# Designing an antibody Fv against CheW

The target is the CheW protein from Caldicellulosiruptor.

Target sequence: MEQYLIFRLADEHYGLNVNNIENIEKLMPITRVPHTKEYVKGVINLRGEIVPVIDLREKIGVEKEDFGEETRILIVNWKSEFKVGLIIDEVLDVVYLSKEDFDQATRDRNEFKFSIAKYNGLLINIINLEDVLFEKTEEV

Starting Fv, numbered sequentially along each chain: VH: EVQLVESGGGLVQPGGSLRLSCAASGLTYSDFDMSWVRQAPGKGLEWVSVFDDDGDTSNADSVKGRFTISRDNSKNTLYLQMNSLRAEDTAVYYCARIGFIPELDVWGQGTTVTVSS VL: DIQMTQSPSSLSASVGDRVTITCRASQSITVLLNWYQQKPGKAPKLLIYATVNLKSGVPSRFSGSGSGTDFTLTISSLQPEDFAIYYCQELDSDTPLKTFGPGTKVDIK

Here is the predicted structure of the unmutated complex.
């Protein structure tokens, strides 16, 4: 049984293991970096630390909403190797999920494959951070 | 742990050709942009070529038309084809991974190219 | 084109010294600057990205500061393994190929 942050991208629900999440921030000014991927929005100054920020909606290929009051930046660490901010549309809940909450089925979205969990009548697309950040979708 | 290992360097005469290879372990090249950076003896670093994960390439003016960067995803290998080599191309050639900012966060050990009569 | 300069071009220092290296850009690059360390016969390593962020595994004696055109790498207490050449790199050029500074060599006295 592990803790997951449940959040919204457009009209879909996603979950990320809380162990990957250092903090949740409100939207703040982003300094654009020239010649980066469209989903790389730039860098933010997080209390003196400069953190790169990606738009998770653009990365996964969901339809993006305009930024609003509920927009958040998830500050994530991957294996203590690097820190990145993920723009999301809304934080919904923090829940415990056990093995029995997971469906055997997976969901494909563009080049990404998500495990599915059921929670309070919602279908939650479970993100493996490595798979989303590194786009490991090509099979030989 | 991500590692990059270059090979294919050597001694070559002016006007000759050489192909450098960079083998990666611990990641696939489709996850990140990749680059070649060179360093002439006693000189600083020069970014030579970039291969982005969408297949687009960019080359420094000093090597444009002579060098071609390419990637073979099935072999997890980046290449630098060097043609019409000149004495000023003598350098250690590093492959490097380009991060999000972009930063060169992983470097290979380098392979030495010497262009001499 | 963004031109990068570093000063000093070389310096000699003793173990335990505080060392300061500067990097200057020909125009404002905001906070878009990296620092690399290169030991003799070795490949460069990323030390600091985006002016202030230590790469994982980099000792806390290293720090970066600055914005705009003037940037500083500081080693608070020099260790024997810190004798190397230090390069800055701008990230603001409107091209895929970004510019390195010419390097600063740090030698043992």
């Amino acid at each position: 049984m592990e803790q997951y942050l449940i959040f919204r991208l457009a009209d879909e629900h996603y979950g990320l293991n809380v162990n990957n999440i250092e903090n949740i921030e409100k939207l703040m000014p982003i300094t654009r970096v020239p010649h980066t991927k469209e989903y790389v929005k730039g860098v933010i100054n997080l209390r003196g630390e400069i953190v790169p920020v990606i738009d998770l909606r653009e990365k996964i290929g969901v339809e993006k909403e305009d930024f609003g009051e509920e927009t958040r930046i998830l500050i994530v660490n991957w294996k203590s190797e690097f820190k990145v901010g993920l723009i999301i549309d809304e934080v919904l809940d923090v829940v415990y999920l056990s093995k029995e909450d997971f469906d055997q089925a997976t969901r494909d979205r563009n080049e990404f494959k998500f495990s599915i969990a059921k929670y309070n009548g919602l279908l939650i697309n479970i993100i493996n951070l490595e798979d989303v950040l590194f786009e490991k979708t090509e099979e030989v | 742990e991500v590692q990059l290992v270059e090979s294919g360097g050597g001694l070559v005469q002016p006007g000759g050709s050489l192909r450098l290879s960079c083998a990666a372990s611990g990641l696939t090249y489709s996850d990140f942009d990749m680059s070649w950076v060179r360093q002439a003896p006693g000189k600083g670093l020069e970014w030579v070529s970039v291969f982005d994960d969408d297949g687009d390439t960019s080359n420094a003016d000093s090597v444009k038309g002579r060098f071609t960067i390419s990637r073979d995803n099935s072999k997890n290998t980046l290449y630098l084809q060097m043609n019409s080599l000149r004495a000023e191309d003598t350098a250690v050639y590093y492959c490097a991974r380009i991060g999000f900012i972009p930063e060169l966060d992983v470097w290979g050990q380098g392979t030495t190219v010497t262009v001499s009569s | 084109d963004i031109q990068m300069t570093q000063s000093p071009s070389s310096l000699s220092a003793s173990v335990g010294d505080r060392v300061t290296i500067t990097c200057r850009a020909s125009q404002s690059i905001t906070v878009l600057l990296n620092w690399y360390q290169q030991k003799p016969g070795k490949a460069p390593k990323l030390l600091i990205y985006a002016t202030v962020n230590l790469k994982s595994g980099v000792p806390s004696r290293f720090s970066g500061s600055g914005s705009g055109t003037d940037f500083t790498l500081t080693i608070s207490s020099l260790q024997p393994e810190d004798f190397a050449i230090y390069y800055c790199q701008e990230l603001d050029s409107d091209t895929p190929l970004k510019t390195f500074g010419p390097g600063t060599k740090v030698d043992i006295k």

Every structure and outcome here reflects a computed view of the interface, not a laboratory measurement.

## The VH loops and neighboring CDR-L3

Problem: What do VH D33R and D53R do to binding?

Solution: They are predicted to impair it severely. The original aspartates, in CDR-H1 and CDR-H2, both form salt bridges with CheW K37. The mutant cannot be placed reliably on the target, plausibly because arginines repel the lysine that the acids attract.

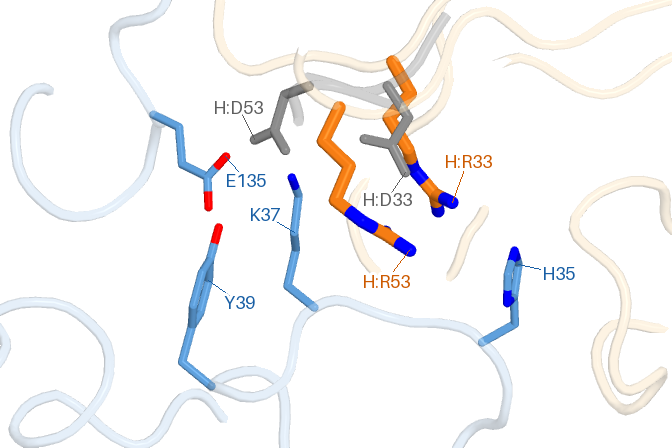
VH D33R and D53R near CheW K37 and E135, with old side chains gray, new ones orange and target residues blue. Each close-up shows one of several predicted models, with close polar atoms joined by dashes; the text goes by what most predictions agree on, which may be fewer bonds.

Problem: Do VH D31N, G99F and F100I damage the interface?

Solution: No, predicted binding benefits, and this becomes the working design. In CDR-H3, F99 rests against CheW F82 and F134, where glycine has no lasting contact. VH I100 keeps CheW F82 and adds V40, while VH I101 gains CheW V43. In CDR-H1, residue 31 shifts from CheW F134 to E135. Fuller hydrophobic packing probably helps, though the mutations share the credit.

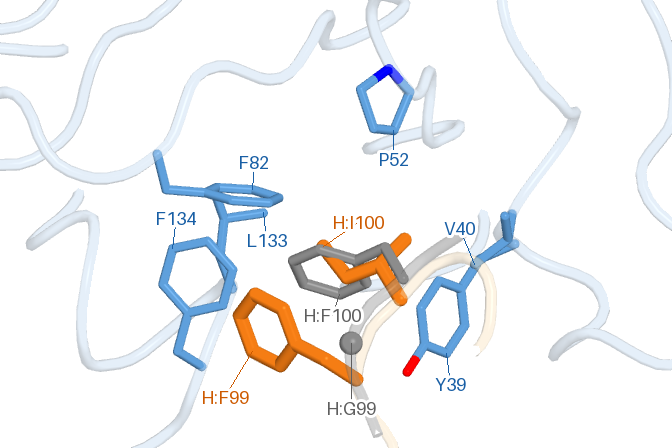
VH G99F and F100I beside CheW V40, F82 and F134.

Problem: Is the effect of VH F32W with VL L91W and K98I on affinity positive, negative or null?

Solution: Strongly negative, by prediction. Beforehand, VH F32 lies against CheW F134, VL L91 grazes CheW V33 and P34, and VL K98 hydrogen-bonds to that proline's backbone. The mutant has no dependable bound arrangement. Crowding by the tryptophans or loss of the hydrogen bond could be responsible.

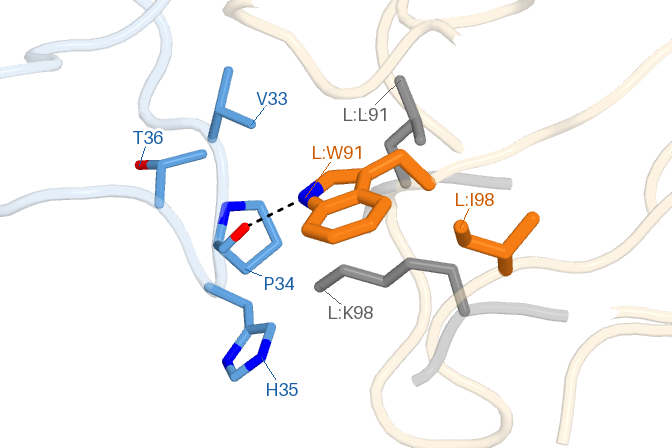
VL L91W and K98I beside CheW V33, P34 and H35.

Problem: Is the VH F99T mutant a poorer binder than the working design?

Solution: Yes, it is modelled as poorer. Threonine gives up the packing against CheW F82 and F134, and VH D53 ends up near the like charge of CheW E135. A small polar side chain seems unable to reach this aromatic patch.

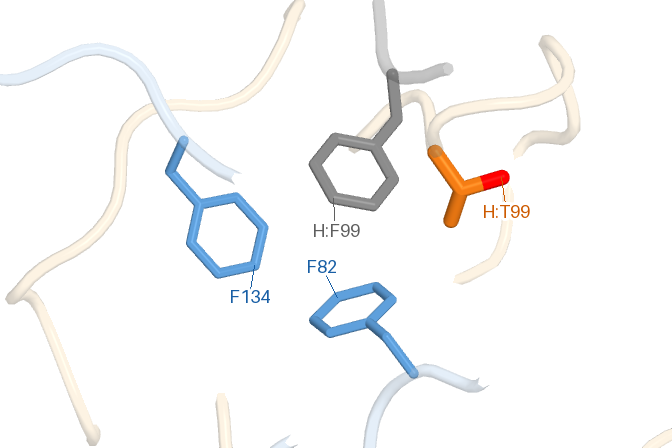
VH F99T with CheW F82 and F134.

## The VL loops and CDR-H2

Problem: Would VL D92N and D94E improve, impair or maintain binding?

Solution: They are expected to improve it, and both join the working design. In CDR-L3, E94 keeps the backbone hydrogen bond to CheW H35 and adds a salt bridge with CheW R32 and packing against P34. VL residue 92 only brushes CheW P34 either way. Glutamate's extra reach is a plausible cause, although neither mutation is tested alone.

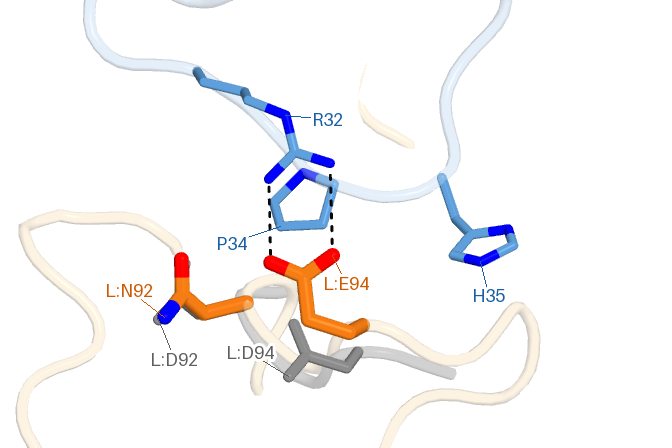
VL D92N and D94E near CheW R32, P34 and H35.

Problem: Can the VL L32I mutant out-bind the working design?

Solution: No, it is predicted to fall short. Both side chains at this CDR-L1 position meet CheW V33 and V43. Elsewhere, VH I101 loses CheW V43 and VL V52 gains CheW E49. Branching nearer the backbone may disturb the packing that the two chains share.

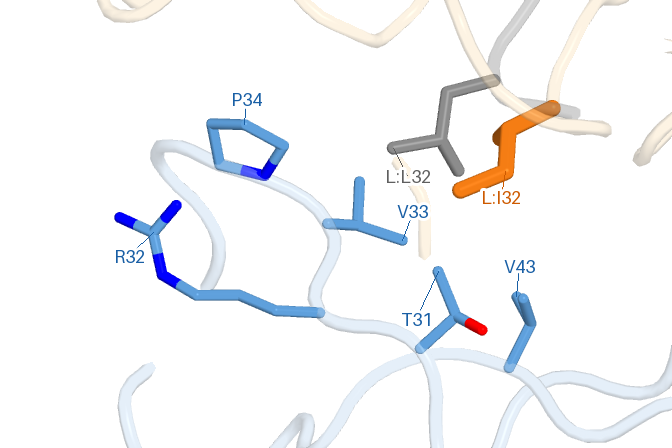
VL L32I beside CheW V33 and V43.

Problem: What do VH D53W and VL V52M do to binding?

Solution: They impair computed binding. VH D53 bridges to CheW K37 and K136, whereas tryptophan merely lies against K37 and E135. VL residue 52, in CDR-L2, stays on CheW I50. New contacts from VH N31 to CheW T137 and VH I100 to CheW V84 apparently cannot offset the lost charge pairing.

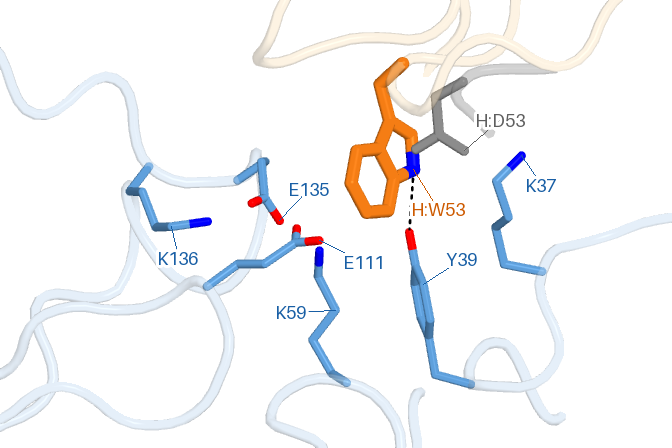
VH D53W among CheW K37, E135 and K136.

Problem: Do VH D52Y and VL V52L damage the interface?

Solution: Yes, binding is expected to suffer. Tyrosine removes the salt bridge from VH D52 to CheW K37 and finds no stable contact of its own. VL L52 meets CheW I50 as valine does, so the missing charge is the likelier cause.

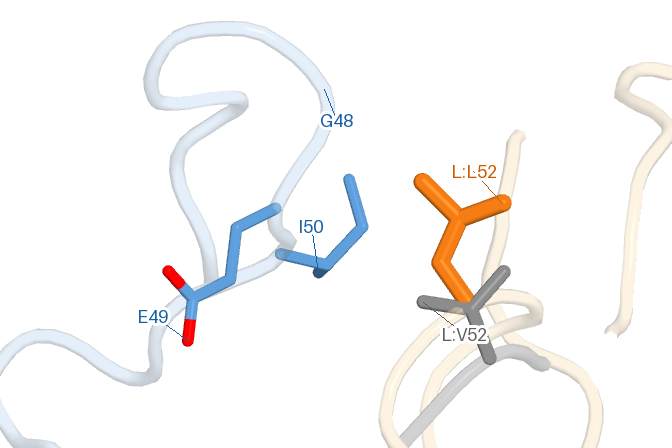
VL V52L beside CheW G48, E49 and I50.

Problem: Is the effect of VH D54W and VL E94F on affinity positive, negative or null?

Solution: The predicted effect is negative. VH W54 leans on CheW K37, where aspartate only skims K37 and K136. VL F94 retains CheW P34 but loses the R32 salt bridge and H35 hydrogen bond. Aromatic packing appears a poor substitute for these polar contacts.

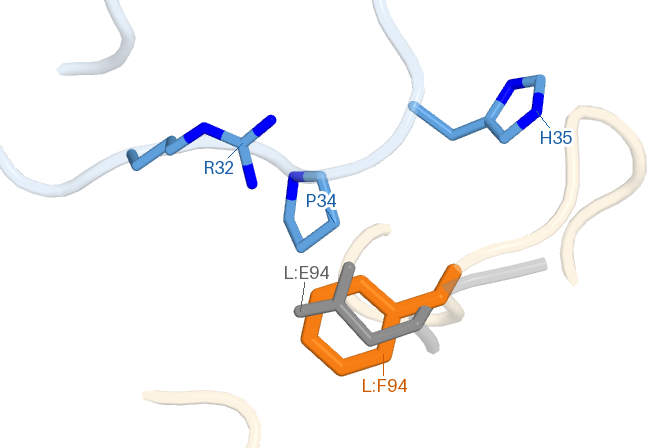
VL E94F near CheW R32, P34 and H35.

Problem: Is the VL S56Y mutant a poorer binder than the working design?

Solution: No, it is modelled as roughly equivalent, and serine stays. This CDR-L2 serine hardly reaches CheW E81, while tyrosine settles against S80 and E81. Extra contact with these polar residues seems to add little.

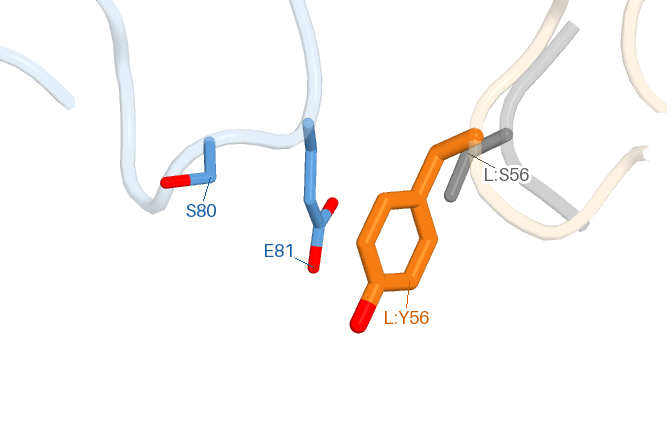
VL S56Y beside CheW S80 and E81.

## CDR-H3 and the adjoining VL surface

Problem: Would VH P102N improve, impair or maintain binding?

Solution: It is predicted to improve binding and enters the working design. Proline only grazes CheW V33 and T36, whereas asparagine hydrogen-bonds to the backbone of P34 and H35. VH I100 trades CheW V40 for P52, and VH I101 gains CheW V33. VL E94 and K98 lose their hydrogen bonds to CheW H35 and P34, suggesting that the new amide takes over this stretch of backbone, which proline cannot do.

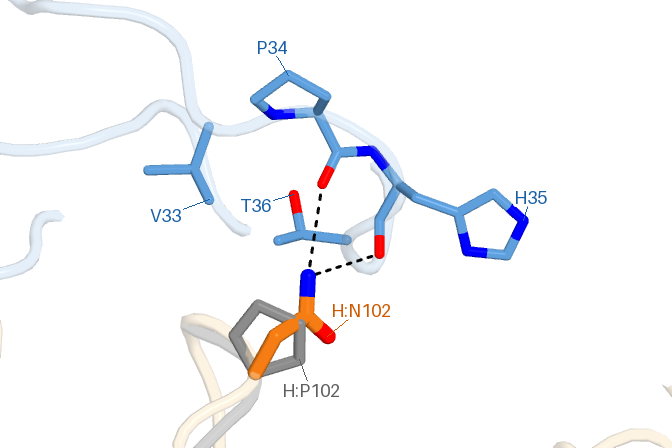
VH P102N alongside CheW V33, P34, H35 and T36.

Problem: Can the VL T30Y mutant out-bind the working design?

Solution: No, the prediction is about a tie, and threonine stays. Either residue at this CDR-L1 position sits against CheW T31, so the larger ring finds no new partner.

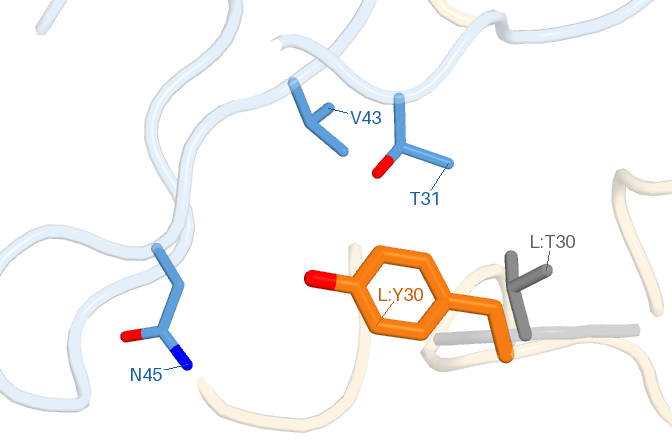
VL T30Y near CheW T31, V43 and N45.

Problem: What does VH F99M with VL Y49N and L91I do to binding?

Solution: It leaves computed binding about unchanged and is not carried forward. VH M99 keeps CheW F82 but loses W78 and F134, and VH I100 also loses CheW F134. VL framework residue 49 lets go of CheW F82, while VL residue 91 still brushes CheW V33 and P34. These losses do not explain the tie, though methionine may preserve enough hydrophobic bulk where threonine does not.

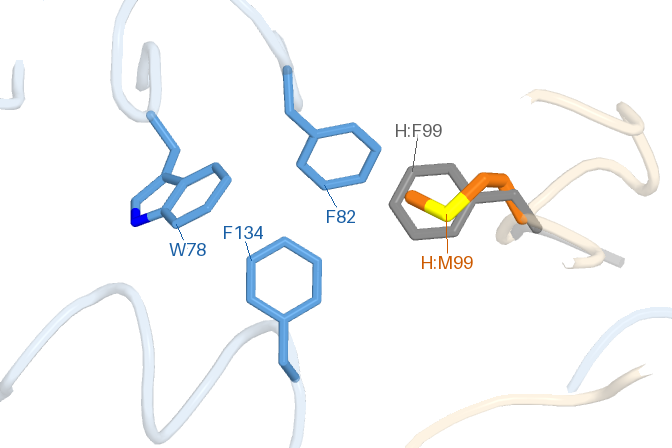
VH F99M with CheW W78, F82 and F134.

## CDR-H1, CDR-H2 and the surrounding loops

Problem: Do VH D52Y and VL L32K damage the interface?

Solution: Yes, predicted binding suffers badly. VH Y52 exchanges the CheW K37 salt bridge for glancing contact with H35 and K37. VL K32 keeps CheW V33 and adds a hydrogen bond to the R32 backbone, but its charge may be costly beside hydrophobic residues. VH F99 also loses CheW W78, and VH I100 swaps CheW P52 and F134 for V40. Either mutation could contribute.

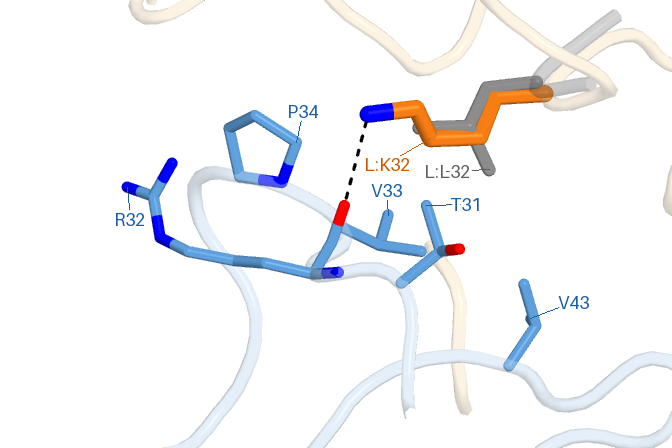
VL L32K beside CheW R32, V33 and V43.

Problem: Is the effect of VH T28Y and D53E with VL S93I on affinity positive, negative or null?

Solution: Negative, as modelled. VH Y28 turns a faint contact with CheW E138 into packing and a hydrogen bond to its backbone, and VL residue 93 remains marginal near CheW P34. VH E53 touches CheW K37 without the former salt bridge, and VH I100 moves from CheW P52 to V40. The length of the acid at VH 53 may matter as well as its charge.

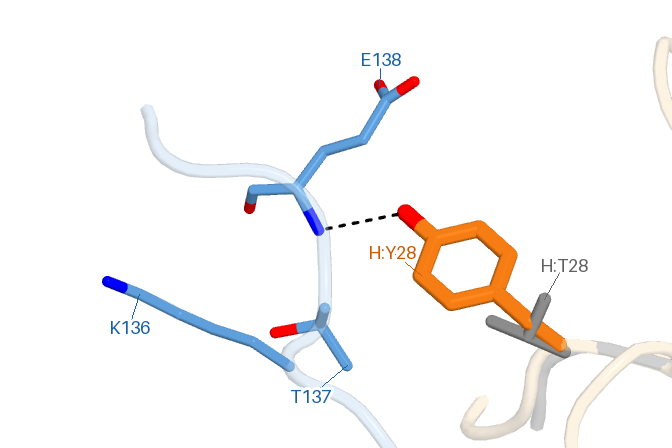
VH T28Y near CheW K136, T137 and E138.

Problem: Is the mutant with VH D33P, VH R97Y and VL T95P a poorer binder than the working design?

Solution: Yes, it is predicted to be far poorer, and its placement on CheW is uncertain. Beforehand, VH D33 pairs with CheW K37, VH R97 has no consistent target contact, and VL T95 skims CheW H35. Losing the acid or reshaping the loops with prolines could explain the drop.

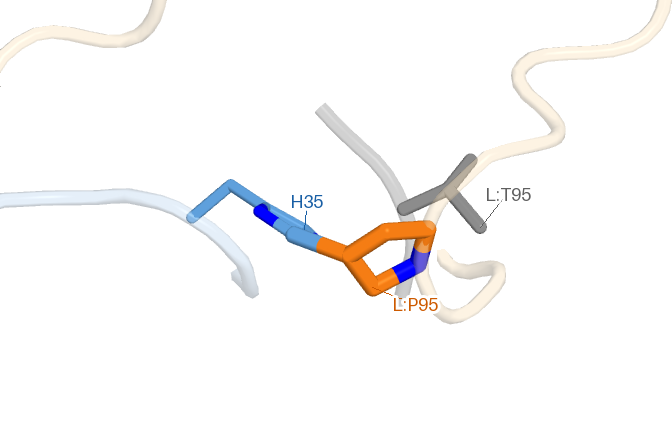
VL T95P beside CheW H35.

## The whole interface

The best design carries VH D31N, G99F, F100I and P102N with VL D92N and D94E. It is predicted to bind far better than the starting Fv, with moderate confidence in its modelled interface.

Final sequence: VH: EVQLVESGGGLVQPGGSLRLSCAASGLTYSNFDMSWVRQAPGKGLEWVSVFDDDGDTSNADSVKGRFTISRDNSKNTLYLQMNSLRAEDTAVYYCARIFIINELDVWGQGTTVTVSS VL: DIQMTQSPSSLSASVGDRVTITCRASQSITVLLNWYQQKPGKAPKLLIYATVNLKSGVPSRFSGSGSGTDFTLTISSLQPEDFAIYYCQELNSETPLKTFGPGTKVDIK

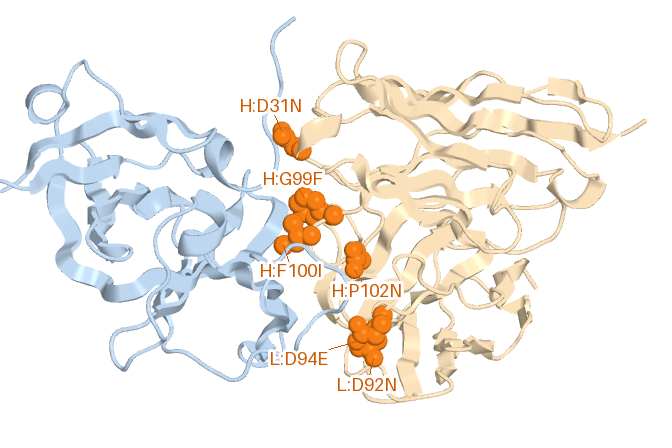
The final complex, with CheW pale blue, the Fv pale orange and side chains that differ from the start as orange spheres.

The predictions favor aspartates at VH 33, 52 and 53 around CheW K37, and a hydrophobic CDR-H3. That means a large nonpolar residue at VH 99 facing CheW F82, with isoleucines at VH 100 and 101 covering CheW V33, V43, P52, F82 and F134. They also favor leucine at VL 32 against CheW V33, and retaining VL V31, A50, V52 and N53 around CheW I50. The CheW loop from R32 to H35 suits polar partners: asparagine at VH 102 for its backbone and glutamate at VL 94 for its arginine.

They argue against replacing the three aspartates, putting a small polar residue at VH 99, or placing isoleucine or lysine at VL 32, although most of this evidence comes from combined mutations. Extra aromatic bulk at VL 30 or 56 brings no predicted gain.